Client: The target is a bacterial PIN domain nuclease: MSGINSDKERYFVDTNIWLYSFIETQDREKTSIAKSIVQQKLITLSTQIINEICINLIKKIQFPEQDIPELIESFYDKYSILEINKEILLRASELRIRYIFSFWDSLVVASALYSDADILYSEDMQHSFMVENKIKIVNPFK

The starting minibinder is: MTRRERAIKRIRRLFKRLKDGNEDKEIIIKQILVILIFYDKEEIKELAKVFKKELAEYYDEFLEIIYSNNDIFLLIIEEQ

Co-folded model of the target and the binder:
């Protein structure tokens, strides 16, 4: 079923949001919010973020190594996956020079811009910060 | 092995571990919930049919997980 005009907003979702959706914490409100986010339409994440999710699930909940390949397949089946390329790497470097981002945050922001996302959901970056007048960083827990 | 057959084998292994009781129950439930997050409402319904038909020995555990985490899965239902 195609979306209506109000459903055209595109989202890029950073690692910690995914982890809240997968790993129930003492703060069930954050888990509920994170789960509602990843069920929205037009969700993108990068291969960098998939790798970060995998290592965190293995470390934090002993997710079975033999099940990692099917987890990756599930991401590719359900979401838009951005594969990191040279253009993204060069843009990340530019953003790091221009803004006060950590190295990995610069890569997340560059990826979100490359995917033409309207919103970047992230707990660890400045809430409501507009990058390049193109993408708004949103901490969904604030 | 088909993708469906791999999925059923994975699910059977996880629920067998849960039912056996030899491991930390909360950890296994968290592992199962990671897999289930990729299922929408209709897919959960189809999975329930698979449990009744092919994984009947784990059906009670499946229902317990779904109903114990109902607030999480209600968000999926409301998107219909």
């Amino acid at each position: 079923m195609s979306g209506i005009n109000s459903d055209k907003e595109r989202y890029f979702v950073d690692t910690n949001i995914w982890l809240y959706s997968f790993i129930e914490t003492q703060d069930r409100e954050k888990t509920s919010i994170a789960k509602s986010i990843v069920q929205q339409k037009l969700i993108t994440l990068s291969t960098q973020i998939i790798n970060e999710i995998c290592i965190n699930l293995i470390k934090k909940i002993q997710f079975p190594e033999q099940d990692i390949p099917e987890l990756i397949e599930s991401f590719y089946d359900k979401y838009s996956i951005l594969e990191i390329n040279k253009e993204i790497l060069l843009r990340a470097s530019e953003l790091r020079i221009r803004y006060i981002f950590s190295f990995w945050d610069s890569l997340v922001v560059a990826s979100a811009l490359y995917s033409d996302a309207d919103i970047l959901y992230s707990e660890d970056m400045q809430h409501s910060f507009m990058v390049e007048n193109k993408i708004k960083i949103v901490n969904p827990f604030k | 092995m088909t993708r469906r057959e791999r999925a059923i084998k994975r699910i059977r292994r996880l629920f067998k571990r849960l039912k056996d009781g030899n491991e930390d129950k909360e950890i296994i439930i968290k592992q199962i919930l990671v897999i289930l997050i990729f299922y929408d409402k209709e897919e959960i319904k189809e999975l329930a049919k698979v449990f009744k038909k092919e994984l009947a020995e784990y059906y009670d555990e499946f229902l317990e997980i779904i109903y114990s985490n109902n607030d999480i899965f209600l968000l999926i239902i409301e998107e219909q």

Consultant: Every structure and effect discussed here comes from computational prediction of the binding interface, not from measurement.

Client: Before I put R3P+R10T on the order sheet, is it predicted to hurt binding?

Consultant: No, it's predicted to help. In the binder's helix 1, R3 gives up salt bridges to target E73 and D77, and P3 only grazes D77. T10 loses the arginine's salt bridge to target E70 but rests against D67 and E70. Binder R6 now reaches E73 and D77, which may compensate. Neither mutation can be credited alone, and both go into the new parent.

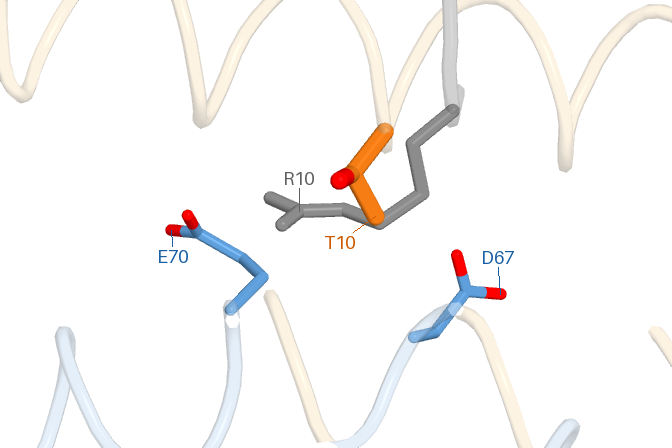
R10T beside target D67 and E70, with the old side chain gray, the new one orange and target residues blue. These views use one predicted model apiece and draw its polar contacts as dashes; the text counts only contacts that most of the models share.

Client: Is predicted binding worse or better with R6E?

Consultant: Neither; it's about unchanged, so the parent stays. Binder R6 forms salt bridges with target E70 and D77 and leans on E73, whereas E6 hardly meets E70. Reversing a charge beside these acids might seem costly, but binder R4 takes over the salt bridges, probably cushioning the loss.

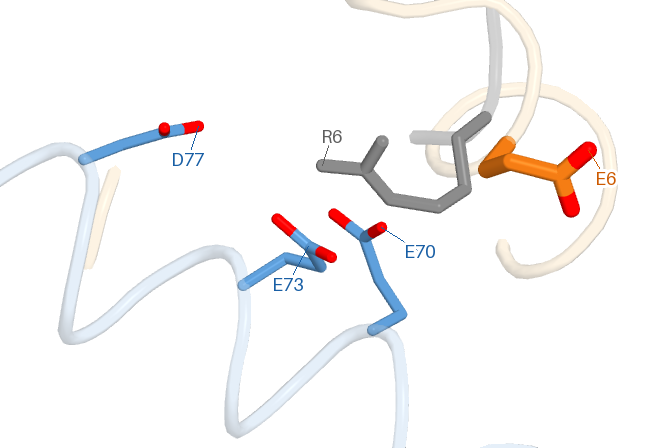
R6E with target E70, E73 and D77.

Client: Is A7T+R17D a neutral change in the predictions?

Consultant: No, it's detrimental, and we keep the parent. In helix 1, T7 hydrogen-bonds to target E70, which alanine only brushes, but binder T10 loses its contact with E70. D17 drops the arginine's faint touch on target P64 and adds negative charge near an acidic surface. Either mutation could be responsible.

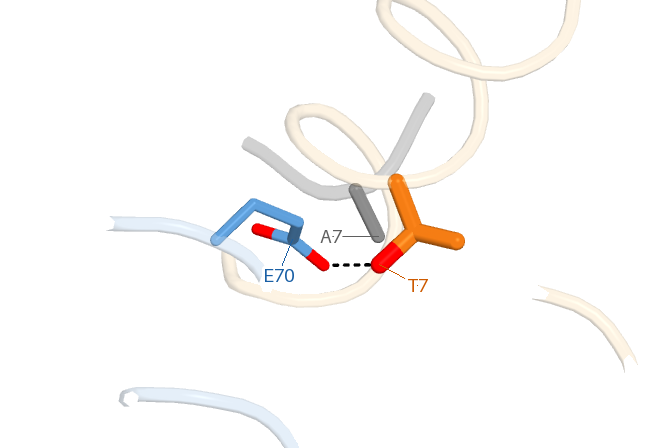
A7T with target E70.

Client: Were the binder to carry K30Y, how would it fare against the parent?

Consultant: Likely far worse. K30, in the binder's helix 2, lies against target I61. Tyrosine keeps that contact and adds packing and a backbone hydrogen bond with target E24. Binder I27 also gains target Q62, while T10 loses E70. These contacts don't readily explain so large a drop.

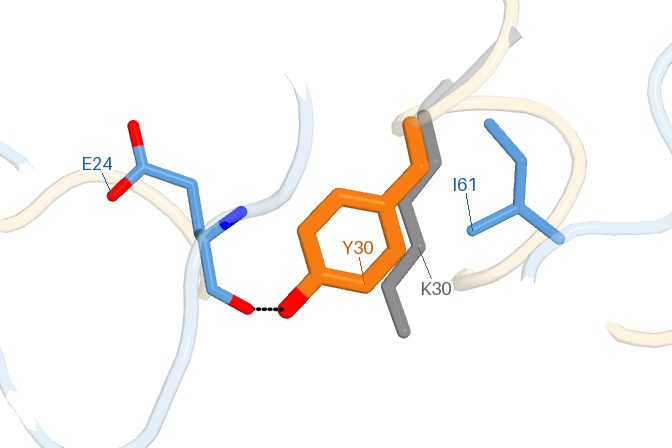
K30Y with target E24 and I61.

Client: Should I expect R13M to hurt binding?

Consultant: Yes, predicted binding suffers badly. R13, in helix 1, rests against target Q66 and forms a salt bridge with D67. With methionine, the binder can't be placed reliably on the target. Methionine has length but no charge, so the missing salt bridge is a plausible cause.

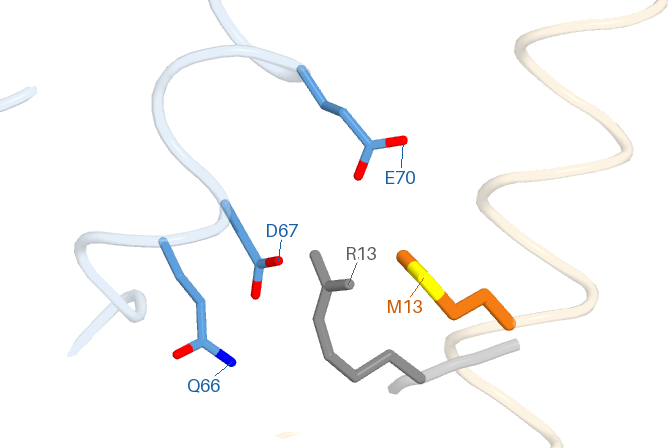
R13M with target Q66, D67 and E70.

Client: Does L14I make modelled binding worse or better?

Consultant: Worse. L14, in helix 1, lightly touches target P64 and D67, and isoleucine grazes only D67. Binder T10 loses target E70, although binder K9, R17 and I37 gain contacts with E70, P64 and K78, respectively. Isoleucine branches closer to the backbone, which may suit this helix less well, but the contacts give no clear answer.

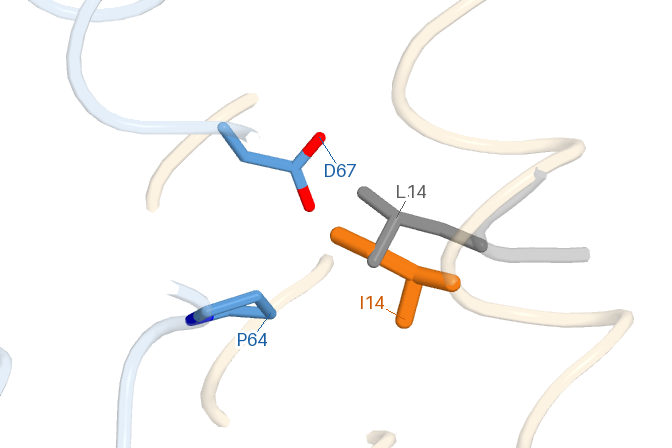
L14I with target P64 and D67.

Client: Is V34W neutral as far as predicted binding goes?

Consultant: No, it's very detrimental. V34, in helix 2, nestles against target F22, L57 and F63, and the tryptophan variant has no dependable bound arrangement. This hydrophobic patch probably lacks room for so large a ring system.

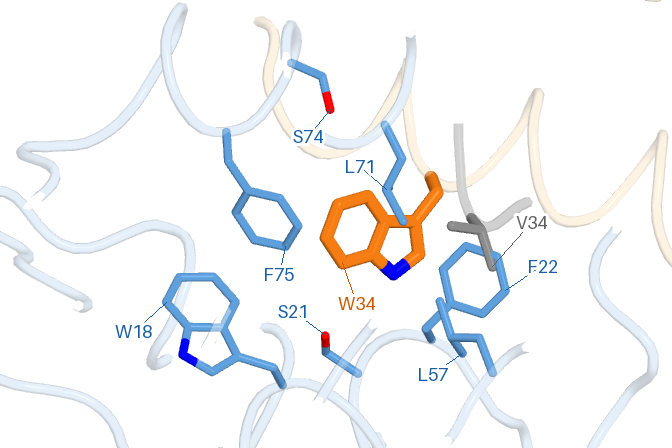
V34W amid target residues including W18, F22, L57 and L71.

Client: And how would V34N fare relative to the parent?

Consultant: Likely far worse, again without a trustworthy placement. Asparagine is near valine in size but would bring a polar amide against target F22, L57 and F63. Together, the two variants suggest that binder position 34 needs something both compact and nonpolar.

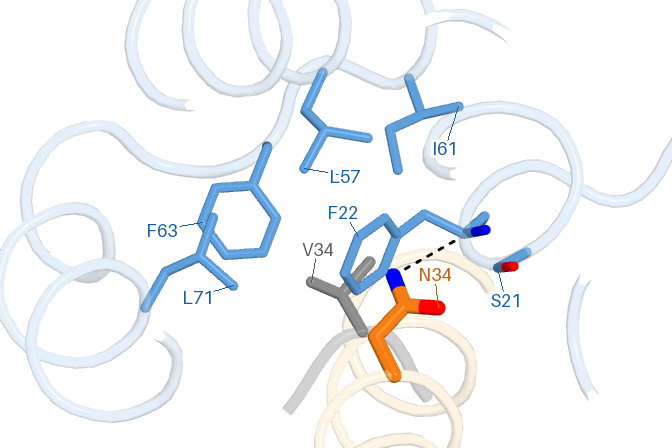
V34N amid target residues including F22, L57 and F63.

Client: Before I order R6Y+R13N, do the predictions say it hurts binding?

Consultant: Yes, binding suffers. Binder Y6 lies against target E70 but loses the arginine's salt bridges and its contact with E73. Binder N13 holds neither Q66 nor D67 on the target. Given the earlier variants at each position, I suspect R13N more, though this pair can't separate them.

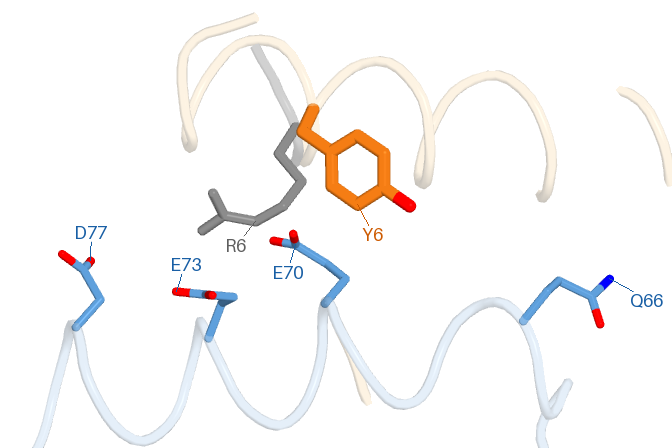
R6Y with target Q66, E70, E73 and D77.

Client: Is predicted binding worse or better with R6F+I35N?

Consultant: Far worse. Binder F6 keeps a contact with target E70, without any salt bridge. In helix 2, I35 sits against target F63, whereas N35 only skims F63 and E70. Binder A7 and T10 gain hydrogen bonds to E70, but R13 slips off target Q66. Lost hydrophobic packing and lost charge pairing could both contribute.

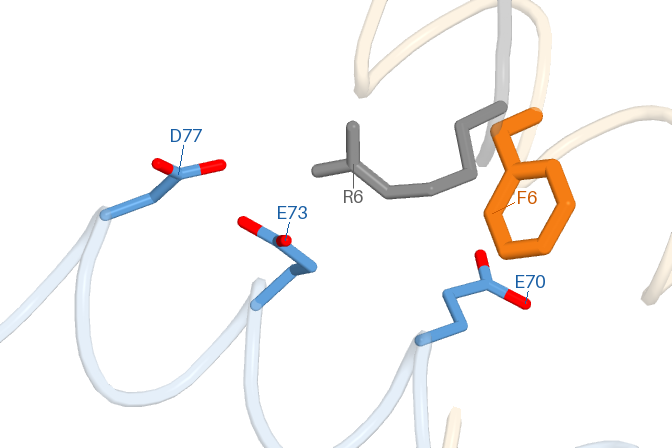
R6F with target E70, E73 and D77.

Client: Does F38Y come out neutral?

Consultant: No, it's predicted to be strongly detrimental. F38, in helix 2, fits among target F22, L71, S74, F75, K78 and Y79. Tyrosine keeps most of that, meeting K78 through a backbone hydrogen bond instead, while binder I37 loses its backbone hydrogen bond to target Q39. Perhaps the added hydroxyl is hard to accommodate in this largely nonpolar pocket.

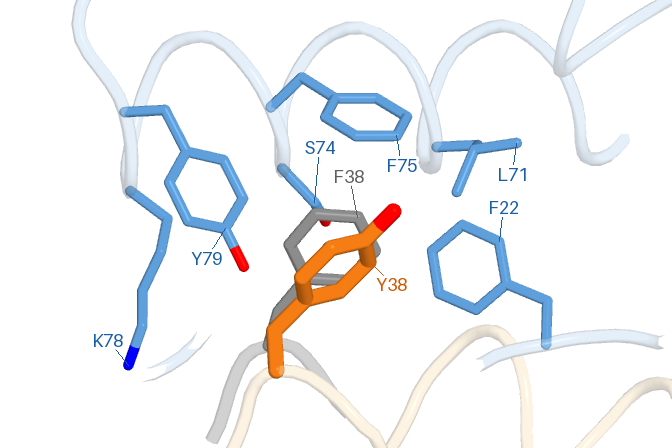
F38Y with target F22, L71, S74, F75, K78 and Y79.

Client: Were the binder to carry F38Y+E43N, how would it compare with the parent?

Consultant: Likely far worse. In the parent, F38 fills its pocket and E43, in helix 3, just reaches target K78. The variant's position on the target is too uncertain to read new contacts. F38Y already fares badly alone, so all we learn about E43N is that it offers no rescue.

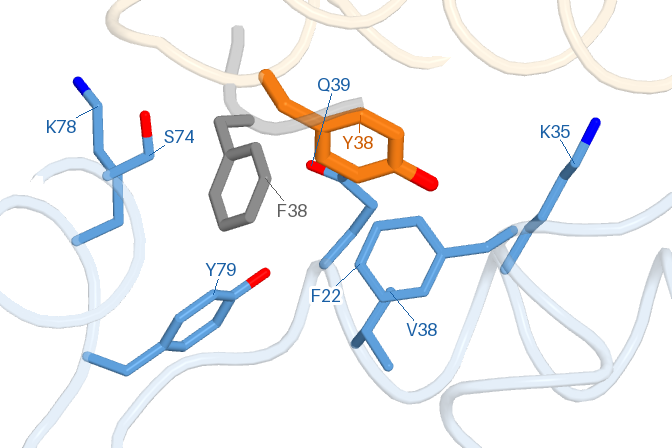
F38Y, with the variant laid onto the parent's pose, near target residues including F22, S74, K78 and Y79.

Client: If I order F38Q, should I expect weaker binding?

Consultant: Yes, predicted binding suffers, though less than with tyrosine. Glutamine keeps target F22 and hydrogen-bonds to S74, but loses L71, F75, K78 and Y79. Binder N69 also gains a hydrogen bond to target R28. A flexible side chain may accommodate its polar tip more easily than a rigid ring, yet it seems a poor substitute for phenylalanine's broad packing.

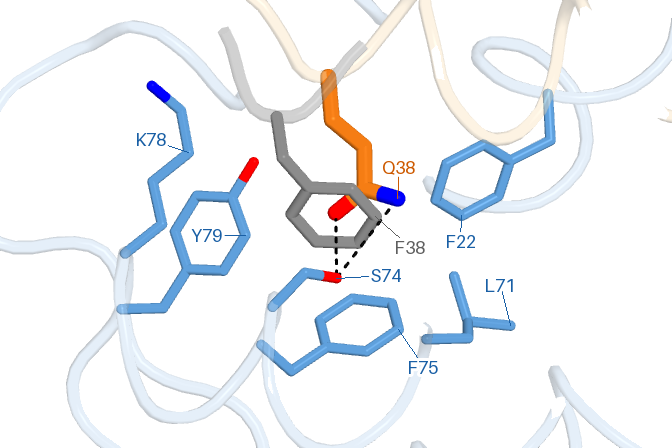
F38Q with target F22, L71, S74, F75, K78 and Y79.

Client: Is computed binding worse or better with R13Y?

Consultant: Far worse. Tyrosine makes no lasting contact with the target, so both the packing against Q66 and the salt bridge to D67 disappear. Every replacement tried for binder R13 is uncharged, and every such variant fares worse, suggesting that a long, positive side chain matters here.

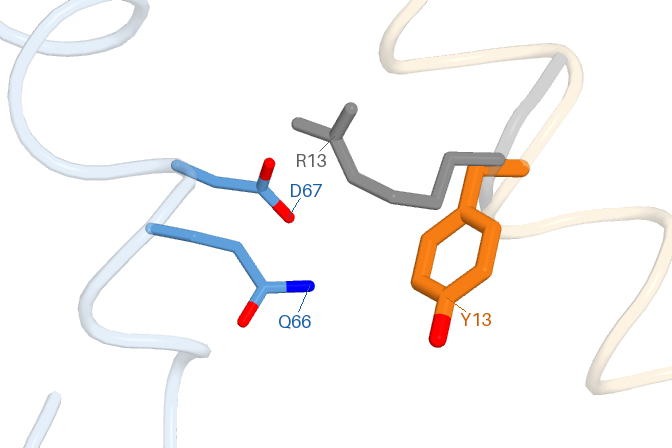
R13Y with target Q66 and D67.

Client: Is I37S a neutral change for predicted binding?

Consultant: No, it's beneficial, and joins the parent. I37, in helix 2, contacts target F22 and K35 and has a backbone hydrogen bond with Q39. Serine keeps only F22. Lost contacts don't explain a gain, although a small polar residue may sit more comfortably beside the target's lysine and glutamine.

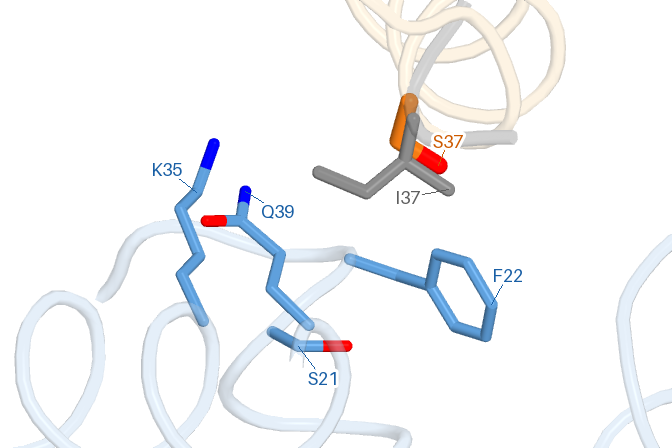
I37S with target S21, F22, K35 and Q39.

Client: How would a binder with R4V fare against this parent?

Consultant: Likely better, so R4V is carried forward too. Neither arginine nor valine at this helix 1 position steadily contacts the target. Binder A7 now settles against target E70 and T10 hydrogen-bonds to D67, while binder V34 loses target L57 and S37 loses F22. The benefit looks indirect, perhaps from a small shift in how the helices sit.

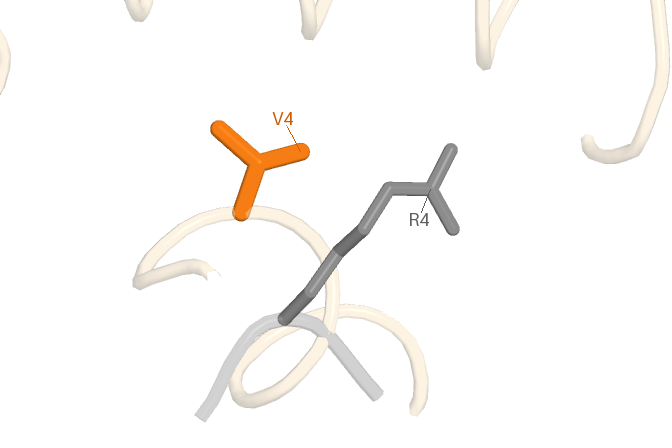
R4V, with no target residue close enough to be drawn.

Client: Before F73I goes on the order sheet, is it predicted to hurt?

Consultant: No, it's essentially neutral, and the parent stays. Binder position 73, in helix 5, has no consistent target contact with either side chain, which probably explains why a hydrophobic swap matters little.

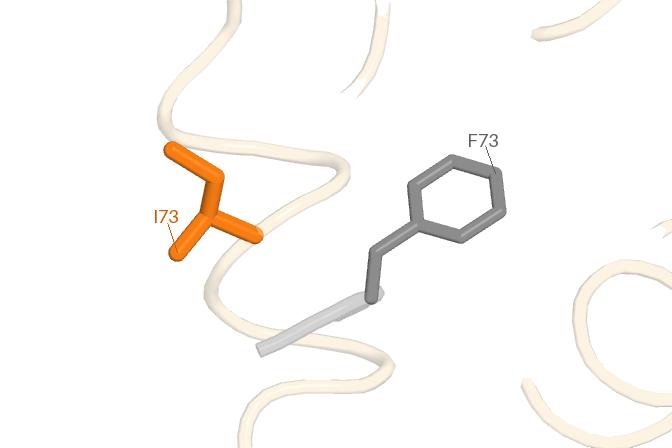
F73I, with no target residue near enough to be shown.

Client: Is predicted binding worse or better with R12K+L14I?

Consultant: Far worse. In helix 1, position 12 stays clear of the target either way, but L14's packing against target P64 fades to glancing contacts with P64 and D67. Binder A7 loses target E70, T10 its hydrogen bond to D67, and F38 its contact with K78, although V34 and S37 regain L57 and F22. L14I is suspect, having fared worse alone in an earlier parent, but R12K may contribute.

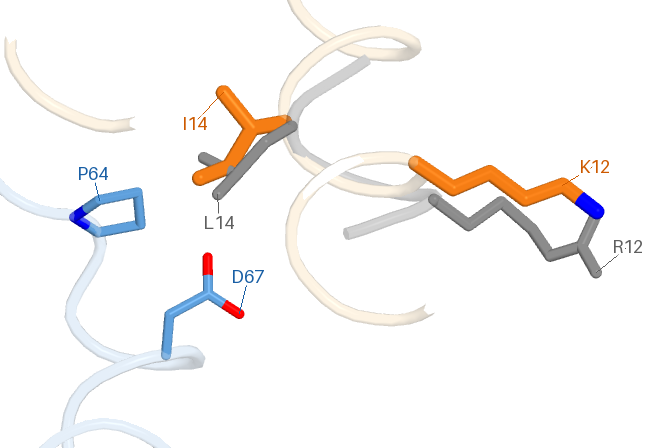
R12K+L14I with target P64 and D67.

Client: Which design comes out best overall?

Consultant: The one carrying R3P+R4V+R10T+I37S, which is predicted to bind far better than the start, with a confidently modelled interface.

Its sequence is: MTPVERAIKTIRRLFKRLKDGNEDKEIIIKQILVILSFYDKEEIKELAKVFKKELAEYYDEFLEIIYSNNDIFLLIIEEQ

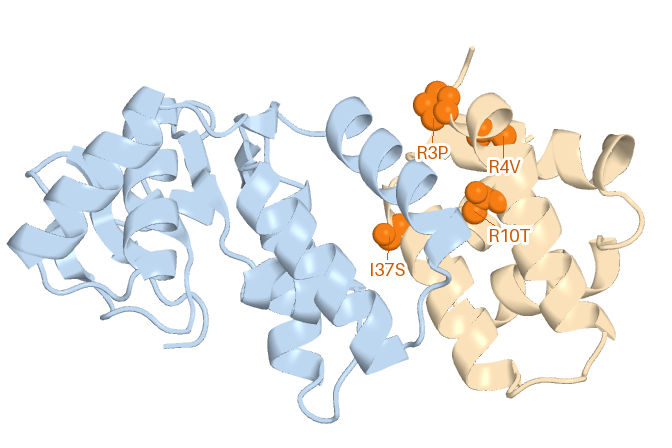
The whole final complex, with the target pale blue, the binder pale orange and side chains that differ from the start as orange spheres.

Client: So what does this target want from a binder?

Consultant: The predictions favor a closely fitted hydrophobic core on the binder's helix 2: compact, nonpolar V34 against target F22 and F63, and F38 in the pocket lined by F22, L71, F75 and Y79. Beside them, binder I35 meets target F63, I27 and K30 meet I61, and Q31 hydrogen-bonds to the backbone of I61 and Q62, though I27 and Q31 are untested and I35 is never changed alone. At binder position 37, serine is favored over isoleucine.

Along helix 1, they favor R13 paired with target D67 and L14 against P64, with small A7 and T10 lying along E70 and D67. Binder R6 pairs with target E70 and D77, but seems replaceable when R4 can step in, an option the final design lacks. More arginine isn't automatically better, even facing acids, since the best design sheds it at positions 3, 4 and 10.

The predictions argue against bulk or polarity at binder position 34, tyrosine or glutamine at 38, uncharged residues at 13, isoleucine at 14 and tyrosine at 30. They also caution against trusting an added hydrogen bond, since several variants gain one and still fare worse.